A glycine lay at the heart of this site on a Nocardia TrmB family transcriptional regulator. Having no side chain, it left a patch of helix open to two aromatic rings of the starting binder, an antibody Fv.

Target sequence: MAFAEPEAKVLGALSTLDPSQALTARQLCRAIRLPENSIHRVLLRFSRTGLAMSTLQGPARWRCTDCGRLAITRPVYSDYVRTRP

Starting binder: VH: EVQLQESGPSLVKPSQTLSLTCSVTGDSRDFNLYSWIRKFPGNKLEYMGYILDPEITGYHPSLKSRISITRDTSKNQHYLQLSSVTTEDTATYYCANTWRDYWGEGTLVTVSA VL: DIVLTQSPATLSVTPGDSVSLSCRASQSIRTFLHWYQQKSHESPRLLIKYANQLVSGIPSRFSGSGSGTDFTLSINSVETEDFGMYFCQQVLSSLRTFGGGTKLEIK

Co-folded model of the target and the binder:
């Protein structure tokens, strides 16, 4: 699976968390430099494809699924994880 | 390019609070995950914790009662506070963005009477 | 808690030798293991991510293998610039635990 930069950033942020932690779209917006509407689009796509899921109560809080954690180990993801020296 | 620099006192007395600042300069196009890592005498590394968002932090369990990691986004700075230090807290302290493998140069903090 | 045990603690070699450094996890971490190098008076530097993915800019003489609990960092034909400390780090959990390190030193 190839990732665009917005997808790599959102998945990267979510994959950092402990399983008990989850982020709102607003927290993601503060943590990564993307417009909130782009973050929502990515999150909905990840929900449909099984890479992320949200909580059912209160403000939606997003976390990475096992499939999402597997996806971040792919080489194409690494282009957005490491800057050039 | 992103550069990180630790600053703070090099000598702290037992029972005091160790306070360090991480200053980030350069283009921060990246994910804002910042971590504190320390290296003890004897070359052992300890991941102390991270901050992603003021409400989202994670701390090493052995430090949980003594550690606080905070940020000031307007100054692009991150802060480490470690209370009630002992000589066992003597170490070189690094701030890092491990997402992009950016590390500060490290700062040696010695805890002694 | 996930414990990473690195062996040997010290490895003495002559430049040109090929070596393998071991990292063993107390429970499965799948492929969620990074390898770092730290030379004297320098900050750590990421070599290998996710067990076997060589980081851009790292010489191809470095490679990683393993999954689950047993991991290996290999250096084919050690160069003088390679001496220093090597650490594995689990990145499965947010604790991001480091191993105890292996010192690679000149014989």
């Amino acid at each position: 699976m190839a990732f665009a930069e917005p997808e790599a950033k959102v998945l990267g942020a979510l994959s950092t968390l402990d399983p008990s932690q989850a982020l709102t779209a607003r927290q993601l917006c503060r943590a990564i430099r993307l417009p909130e509407n782009s973050i929502h689009r990515v999150l909905l796509r990840f929900s449909r494809t099984g890479l992320a899921m949200s909580t059912l109560q209160g403000p939606a809080r997003w976390r990475c699924t096992d499939c999402g954690r597997l996806a971040i180990t792919r080489p194409v993801y690494s282009d957005y994880v490491r800057t050039r020296p | 390019e992103v550069q990180l620099q630790e600053s703070g006192p090099s000598l702290v007395k037992p029972s005091q609070t160790l306070s360090l600042t991480c200053s980030v300069t350069g283009d921060s196009r990246d994910f804002n995950l910042y971590s504190w890592i320390r290296k003890f005498p004897g070359n052992k590394l300890e991941y102390m914790g991270y901050i992603l968002d003021p409400e989202i932090t994670g701390y090493h369990p052995s430090l949980k009662s003594r550690i606080s990691i905070t940020r000031d986004t307007s100054k692009n700075q991150h802060y480490l506070q470690l209370s009630s230090v002992t000589t066992e807290d003597t170490a070189t302290y690094y701030c890092a963005n491990t997402w992009r493998d950016y590390w500060g140069e490290g700062t040696l903090v010695t805890v002694s009477a | 808690d996930i414990v990473l045990t690195q062996s040997p603690a010290t490895l003495s070699v002559t430049p040109g030798d090929s070596v393998s450094l071991s990292c063993r996890a107390s429970q499965s971490i799948r492929t969620f293991l990074h390898w770092y190098q730290q030379k004297s008076h320098e900050s750590p530097r990421l070599l290998i991510k996710y067990a076997n993915q060589l980081v851009s800019g790292i010489p191809s003489r470095f490679s990683g293998s393993g999954s689950g609990t047993d991991f290996t960092l290999s250096i084919n034909s050690v160069e003088t610039e390679d001496f220093g400390m090597y650490f594995c780090q689990q990145v499965l959990s947010s604790l991001r635990t480091f191993g105890g390190g292996t010192k690679l030193e000149i014989k």

Heavy- and light-chain residues carry the prefixes H: and L:, target residues carry none, and numbering is sequential along each chain. The glycine was G12, and the rings belonged to H:F31 and H:W99. All structures and outcomes were computed rather than measured, and real binding may differ.

## Design 1: H:F31I, L:T31V

Together, H:F31I and L:T31V increased predicted affinity, and both were carried forward. The smaller H:I31 still lay against G12 and I32 but exchanged A13 for K9. L:V31 packed against T73, which the threonine had only grazed, and nearby heavy-chain residues gained hydrogen bonds to R30 and R33. Either mutation could have been responsible.

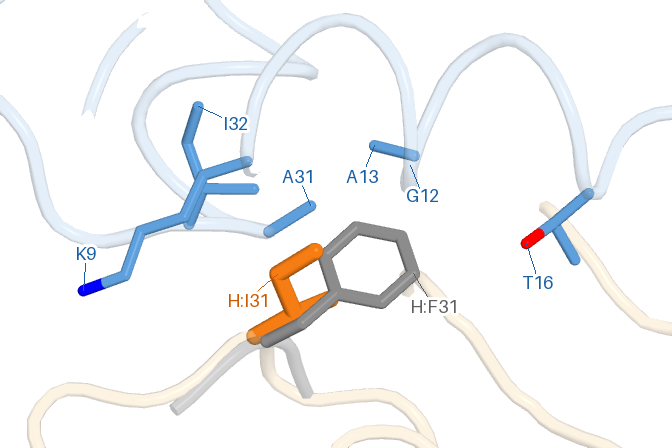
H:F31I near K9, G12, A13 and I32, with the old side chain gray, the new one orange and target residues blue. The close-ups each come from a single predicted structure, whose polar contacts are dashed; some don't hold up in repeat predictions, and the text doesn't count them.

## Design 2: L:V91D

Tighter binding was computed for L:V91D, which joined the running best. In CDR-L3, the valine had scarcely reached R69. The aspartate hydrogen-bonded to it through its own backbone and formed a salt bridge with R82, suggesting that an acid suited this basic patch. Elsewhere, H:D30 replaced H:R29 as a partner of K9.

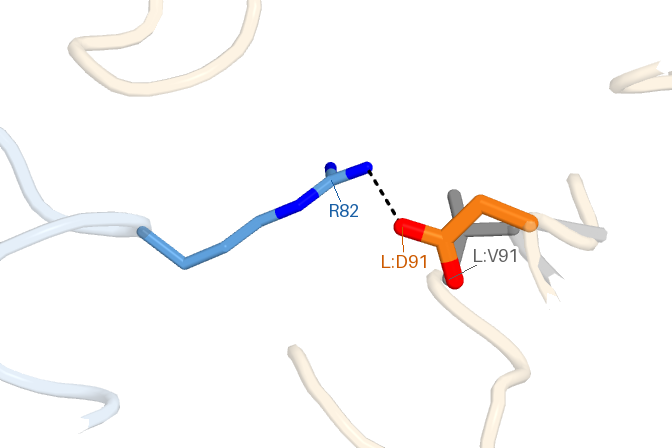
L:V91D beside R82.

## Design 3: H:Y102N

The predicted interface for H:Y102N was far worse than that of the running best. The tyrosine ring had rested on P85, whereas asparagine found no stable partner, and the H:D101 salt bridge to R84 disappeared. In this pose, the ring probably helped hold the target's tail.

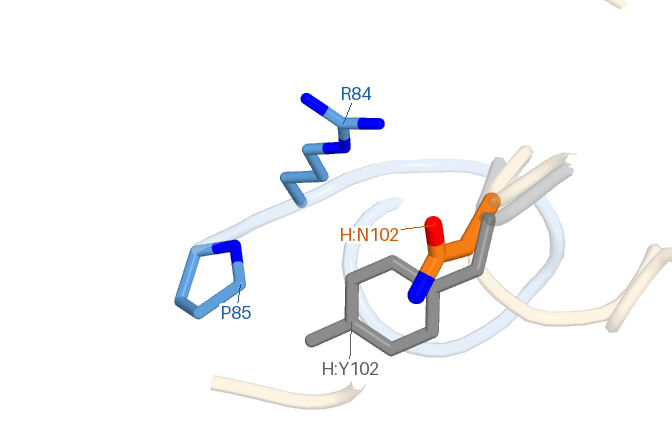
H:Y102N near R84 and P85.

## Design 4: H:D30I, L:F32E

Combining H:D30I and L:F32E sharply decreased predicted affinity. The mutations removed an acid paired with K9 and a ring packed against R69 and T73. The binder could no longer be placed reliably, and neither loss could be singled out.

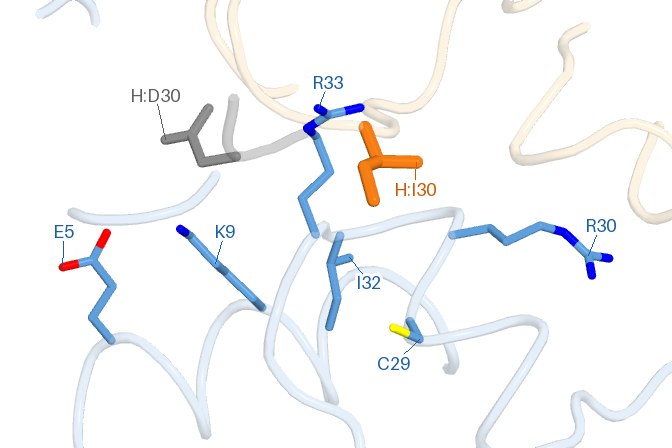
H:D30I laid onto the earlier pose, near E5, K9 and R33.

## Design 5: H:D30K, H:D53N

Much weaker binding was computed for H:D30K with H:D53N. The aspartates had formed salt bridges with K9 and R30, respectively. Reversing one charge and neutralizing the other plausibly reduced attraction to these basic residues, although no dependable pose emerged to confirm it.

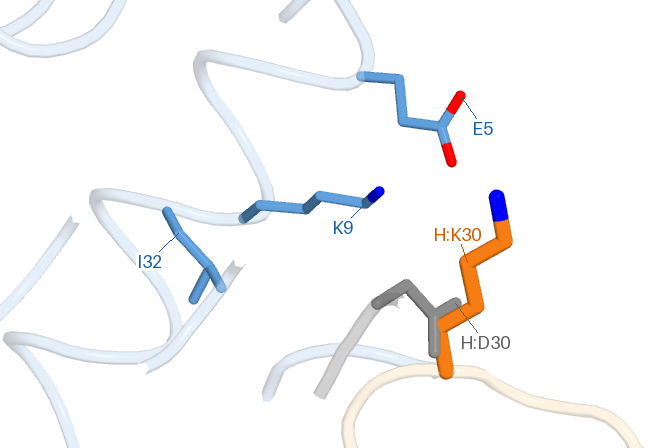
H:D30K near E5, K9 and I32.

## Design 6: H:E55D, H:R100M, H:Y102N

With H:E55D, H:R100M and H:Y102N, the modelled interface surpassed the running best, and all three were kept. H:D55 formed a salt bridge with R30, where glutamate had merely brushed Q27. H:M100 made no lasting contact, giving up a hydrogen bond to the Y80 backbone but removing a positive charge near K9. H:N102 traded packing on P85 for a hydrogen bond to T83.

The pose shifted, bringing H:R29 onto Y80 and separating H:D30 from E5 and K9. This new setting may explain why H:Y102N, harmful alone, was now tolerated.

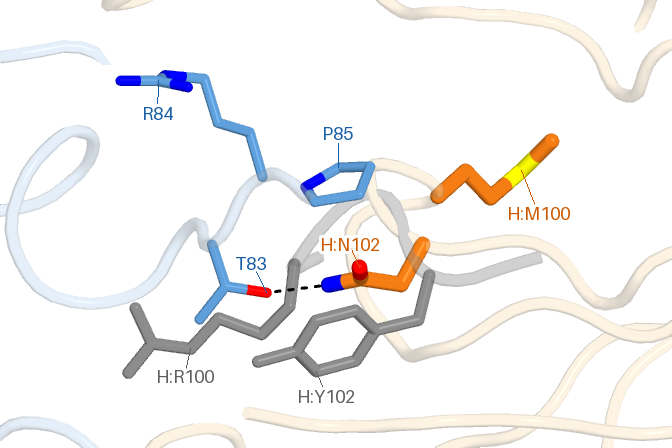
H:R100M and H:Y102N with T83, R84 and P85, the old binder laid onto the new pose.

## Design 7: L:S94G

The L:S94G mutation decreased predicted affinity. Serine had packed against L17 and hydrogen-bonded to D18 and Q21, while glycine only skimmed this loop. The missing hydroxyl was a likely cause, though H:W99 also lost contact with I72.

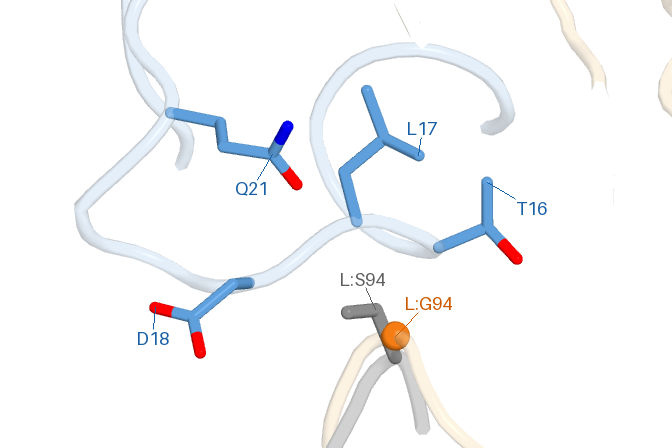
L:S94G near T16, L17, D18 and Q21.

## Design 8: H:W99F, H:N102S, L:R30Y, L:S93G

Far weaker binding was computed for H:W99F, H:N102S, L:R30Y and L:S93G together, with no trustworthy pose. H:W99 had spanned G12, T16, I72, Y77, V81 and R82, H:N102 had bonded to T83, and the light-chain pair had been peripheral. Shrinking the tryptophan was the leading suspect, but it was not tested alone.

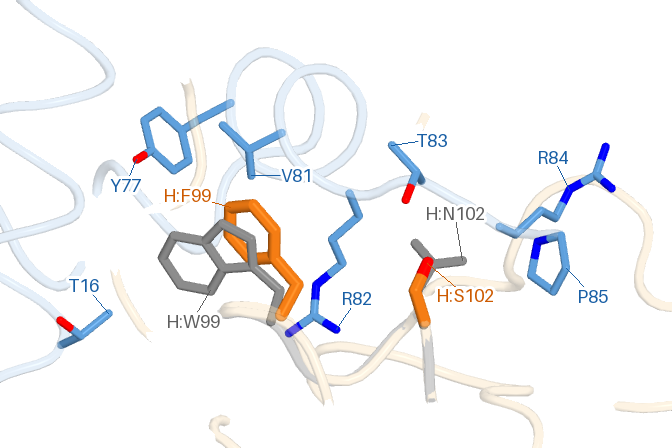
H:W99F and H:N102S laid onto the earlier pose, near T16, Y77, V81, R82 and T83.

## Design 9: H:D30E, H:D101L

The predicted interface for H:D30E with H:D101L fell far below the running best. Either acid at H:30 made only glancing contact. H:L101 still packed against R82 and lay on T83, but lost the aspartate's hydrogen bond to the T83 backbone. That loss may have contributed, as may the rearranged contacts of CDR-H1 and CDR-H2.

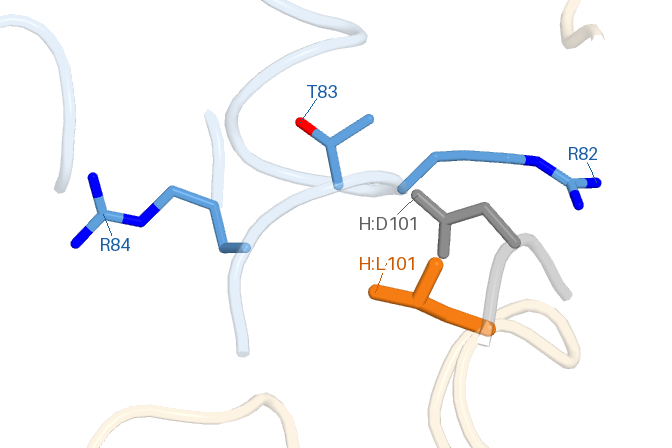
H:D101L near R82, T83 and R84.

## Design 10: H:W99L, L:R30S

Pairing H:W99L with L:R30S lowered expected affinity. The binder adopted a different pose, with H:L99 against G50 and L:S30 bonded to the P19 backbone, away from their former neighbors. This again suggested that the broad indole anchored the original arrangement, though L:R30S could have shared the blame.

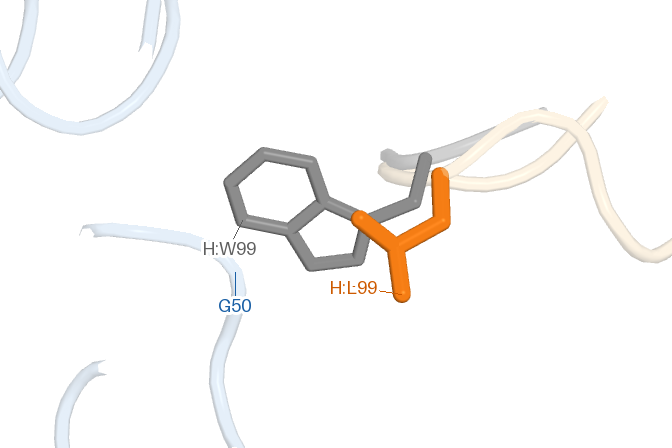
H:W99L near G50, the old binder laid onto the new pose.

## Design 11: H:I31V, H:N32G, L:S93K, L:L95I

Tighter binding was computed for H:I31V, H:N32G, L:S93K and L:L95I, giving a new running best. H:V31 retained G12 and A13 but released K9 and I32. H:G32 lost a faint contact with R33, L:K93 grazed D18 as serine had, and L:95 remained unengaged. These contacts did not explain the gain.

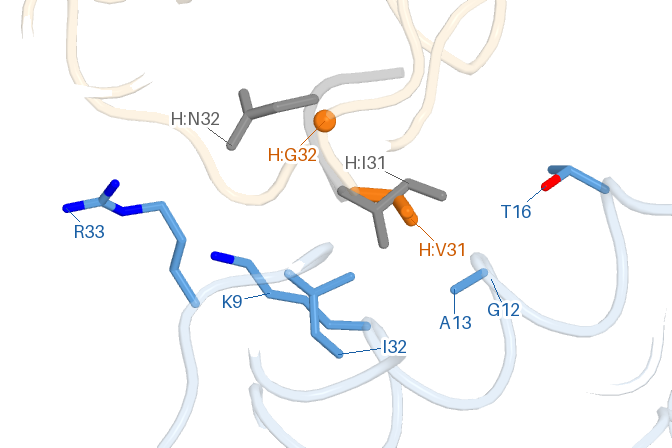
H:I31V and H:N32G near G12, A13, I32 and R33.

## Design 12: L:R30K, L:V31A, L:R96S

With L:R30K, L:V31A and L:R96S, the modelled interface was much poorer than the running best, and its pose was uncertain. Alanine shortened a side chain that had packed against T73. Both arginines had hardly met the target, so any role they played was probably indirect.

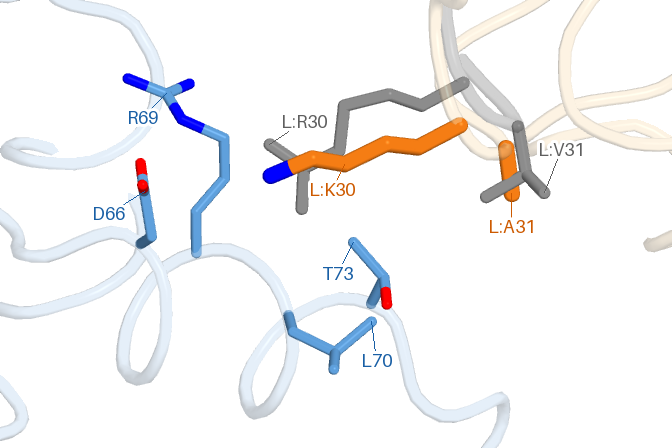
L:R30K and L:V31A near D66, R69, L70 and T73.

## Design 13: L:K49T, L:Y50D

Together, L:K49T and L:Y50D greatly decreased predicted affinity and left no reliable pose. The framework lysine had engaged S78 and R82 and formed a salt bridge with D79, while the tyrosine had covered T73 and S78. Lost packing and a more negative surface near D79 were both plausible causes.

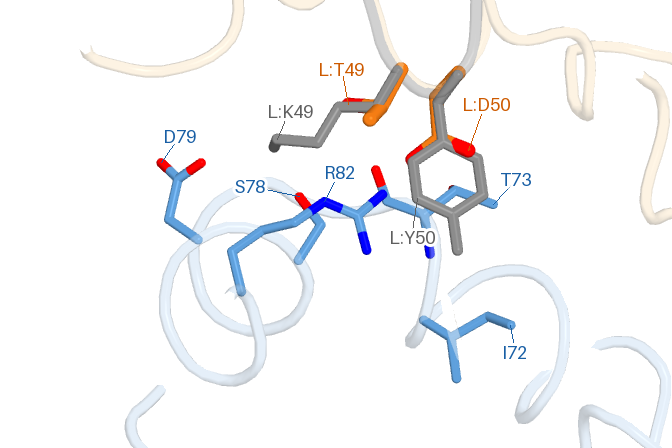
L:K49T and L:Y50D laid onto the earlier pose, near T73, S78, D79 and R82.

## Design 14: H:N97T, H:D101S, H:N102A

Weaker binding was computed for H:N97T, H:D101S and H:N102A. Neither residue at H:97 engaged the target, but the other mutations removed packing against R82 and a marginal contact with R84. H:W99 also left I72, consistent with a looser fit of CDR-H3.

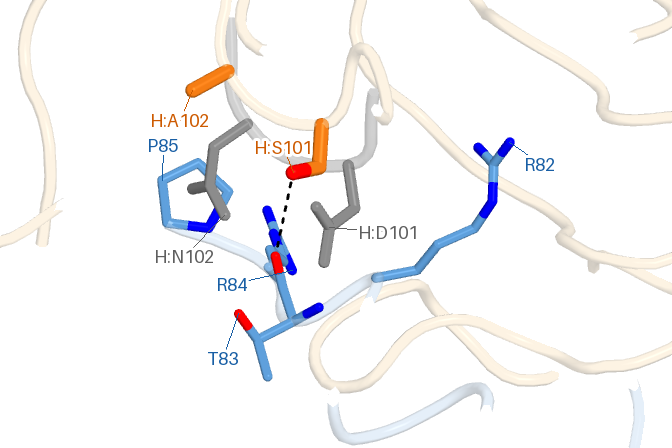
H:D101S and H:N102A near R82, T83, R84 and P85.

## Design 15: H:I56M, H:D101N, L:K49L, L:L92I

The predicted interface for H:I56M, H:D101N, L:K49L and L:L92I was worse than the running best. H:M56 added contact with Q21, L:I92 preserved the backbone bond to R69, and H:N101 exchanged R82 for a hydrogen bond to the V81 backbone. L:L49 packed against V81 and R82 but could not replace lysine's polar bonds to S78 and D79, a loss that perhaps outweighed the new contacts.

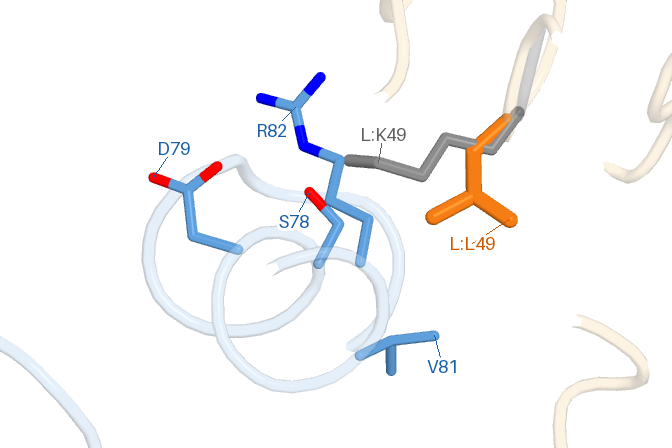
L:K49L near S78, D79, V81 and R82.

## Design 16: H:D101W

Alone, H:D101W decreased predicted affinity substantially. Tryptophan lay against R82 as aspartate had, but L:K49 lost R82, H:W99 lost I72 and H:D53 lost A31. Bulk may have disturbed the fit. Since designs with leucine, serine or asparagine here also fell short, the missing charge may have mattered too.

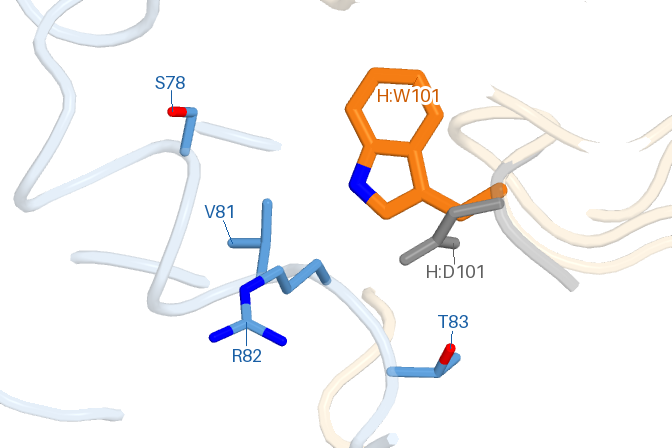
H:D101W near S78, V81, R82 and T83.

## Design 17: L:F32M, L:S94G

Weaker binding was computed for L:F32M with L:S94G. Methionine preserved the ring's contacts with R69, I72 and T73. Glycine exchanged serine's hold on L17 and D18 for a backbone hydrogen bond with T16. Having been unfavorable alone, L:S94G was the likelier cause.

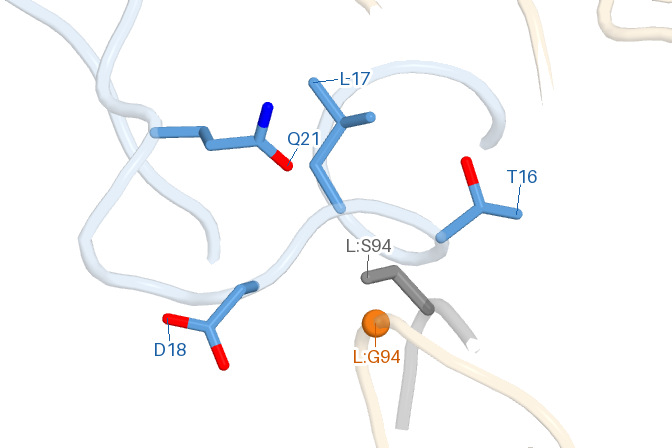
L:S94G beside T16, L17, D18 and Q21.

## What the predictions favored

Design 11 was the best overall, predicted to bind far better than the start through a confidently modelled interface. It accumulated the mutations of designs 1, 2, 6 and 11.

Final binder: VH: EVQLQESGPSLVKPSQTLSLTCSVTGDSRDVGLYSWIRKFPGNKLEYMGYILDPDITGYHPSLKSRISITRDTSKNQHYLQLSSVTTEDTATYYCANTWMDNWGEGTLVTVSA VL: DIVLTQSPATLSVTPGDSVSLSCRASQSIRVFLHWYQQKSHESPRLLIKYANQLVSGIPSRFSGSGSGTDFTLSINSVETEDFGMYFCQQDLKSIRTFGGGTKLEIK

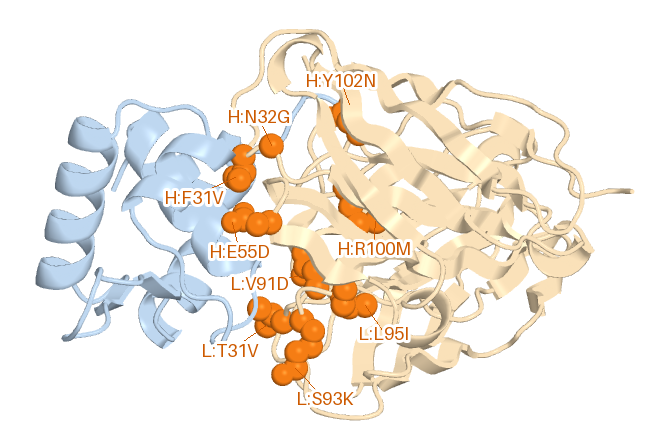
The final complex, with the target pale blue, the binder pale orange and side chains that differ from the start as orange spheres.

The predictions favored a nonpolar center: tryptophan at H:99 between G12 and Y77, a compact branched residue at H:31 over G12 and A13, and L:V31, L:F32 and L:Y50 around T73. Around this they favored complementary polar groups, with aspartates at H:53 and H:55 facing R30, aspartate at H:101 beside R82, lysine at L:49 for S78 and D79, and serine at L:94 for D18. Aspartate at L:91 was the only gain isolated by a single mutation.

The clearest changes to avoid were glycine at L:94 and tryptophan at H:101. On the less direct evidence of combined mutations, the predictions also disfavored shrinking H:W99, placing acids at L:32 or L:50, and removing the charge at L:49 or H:53.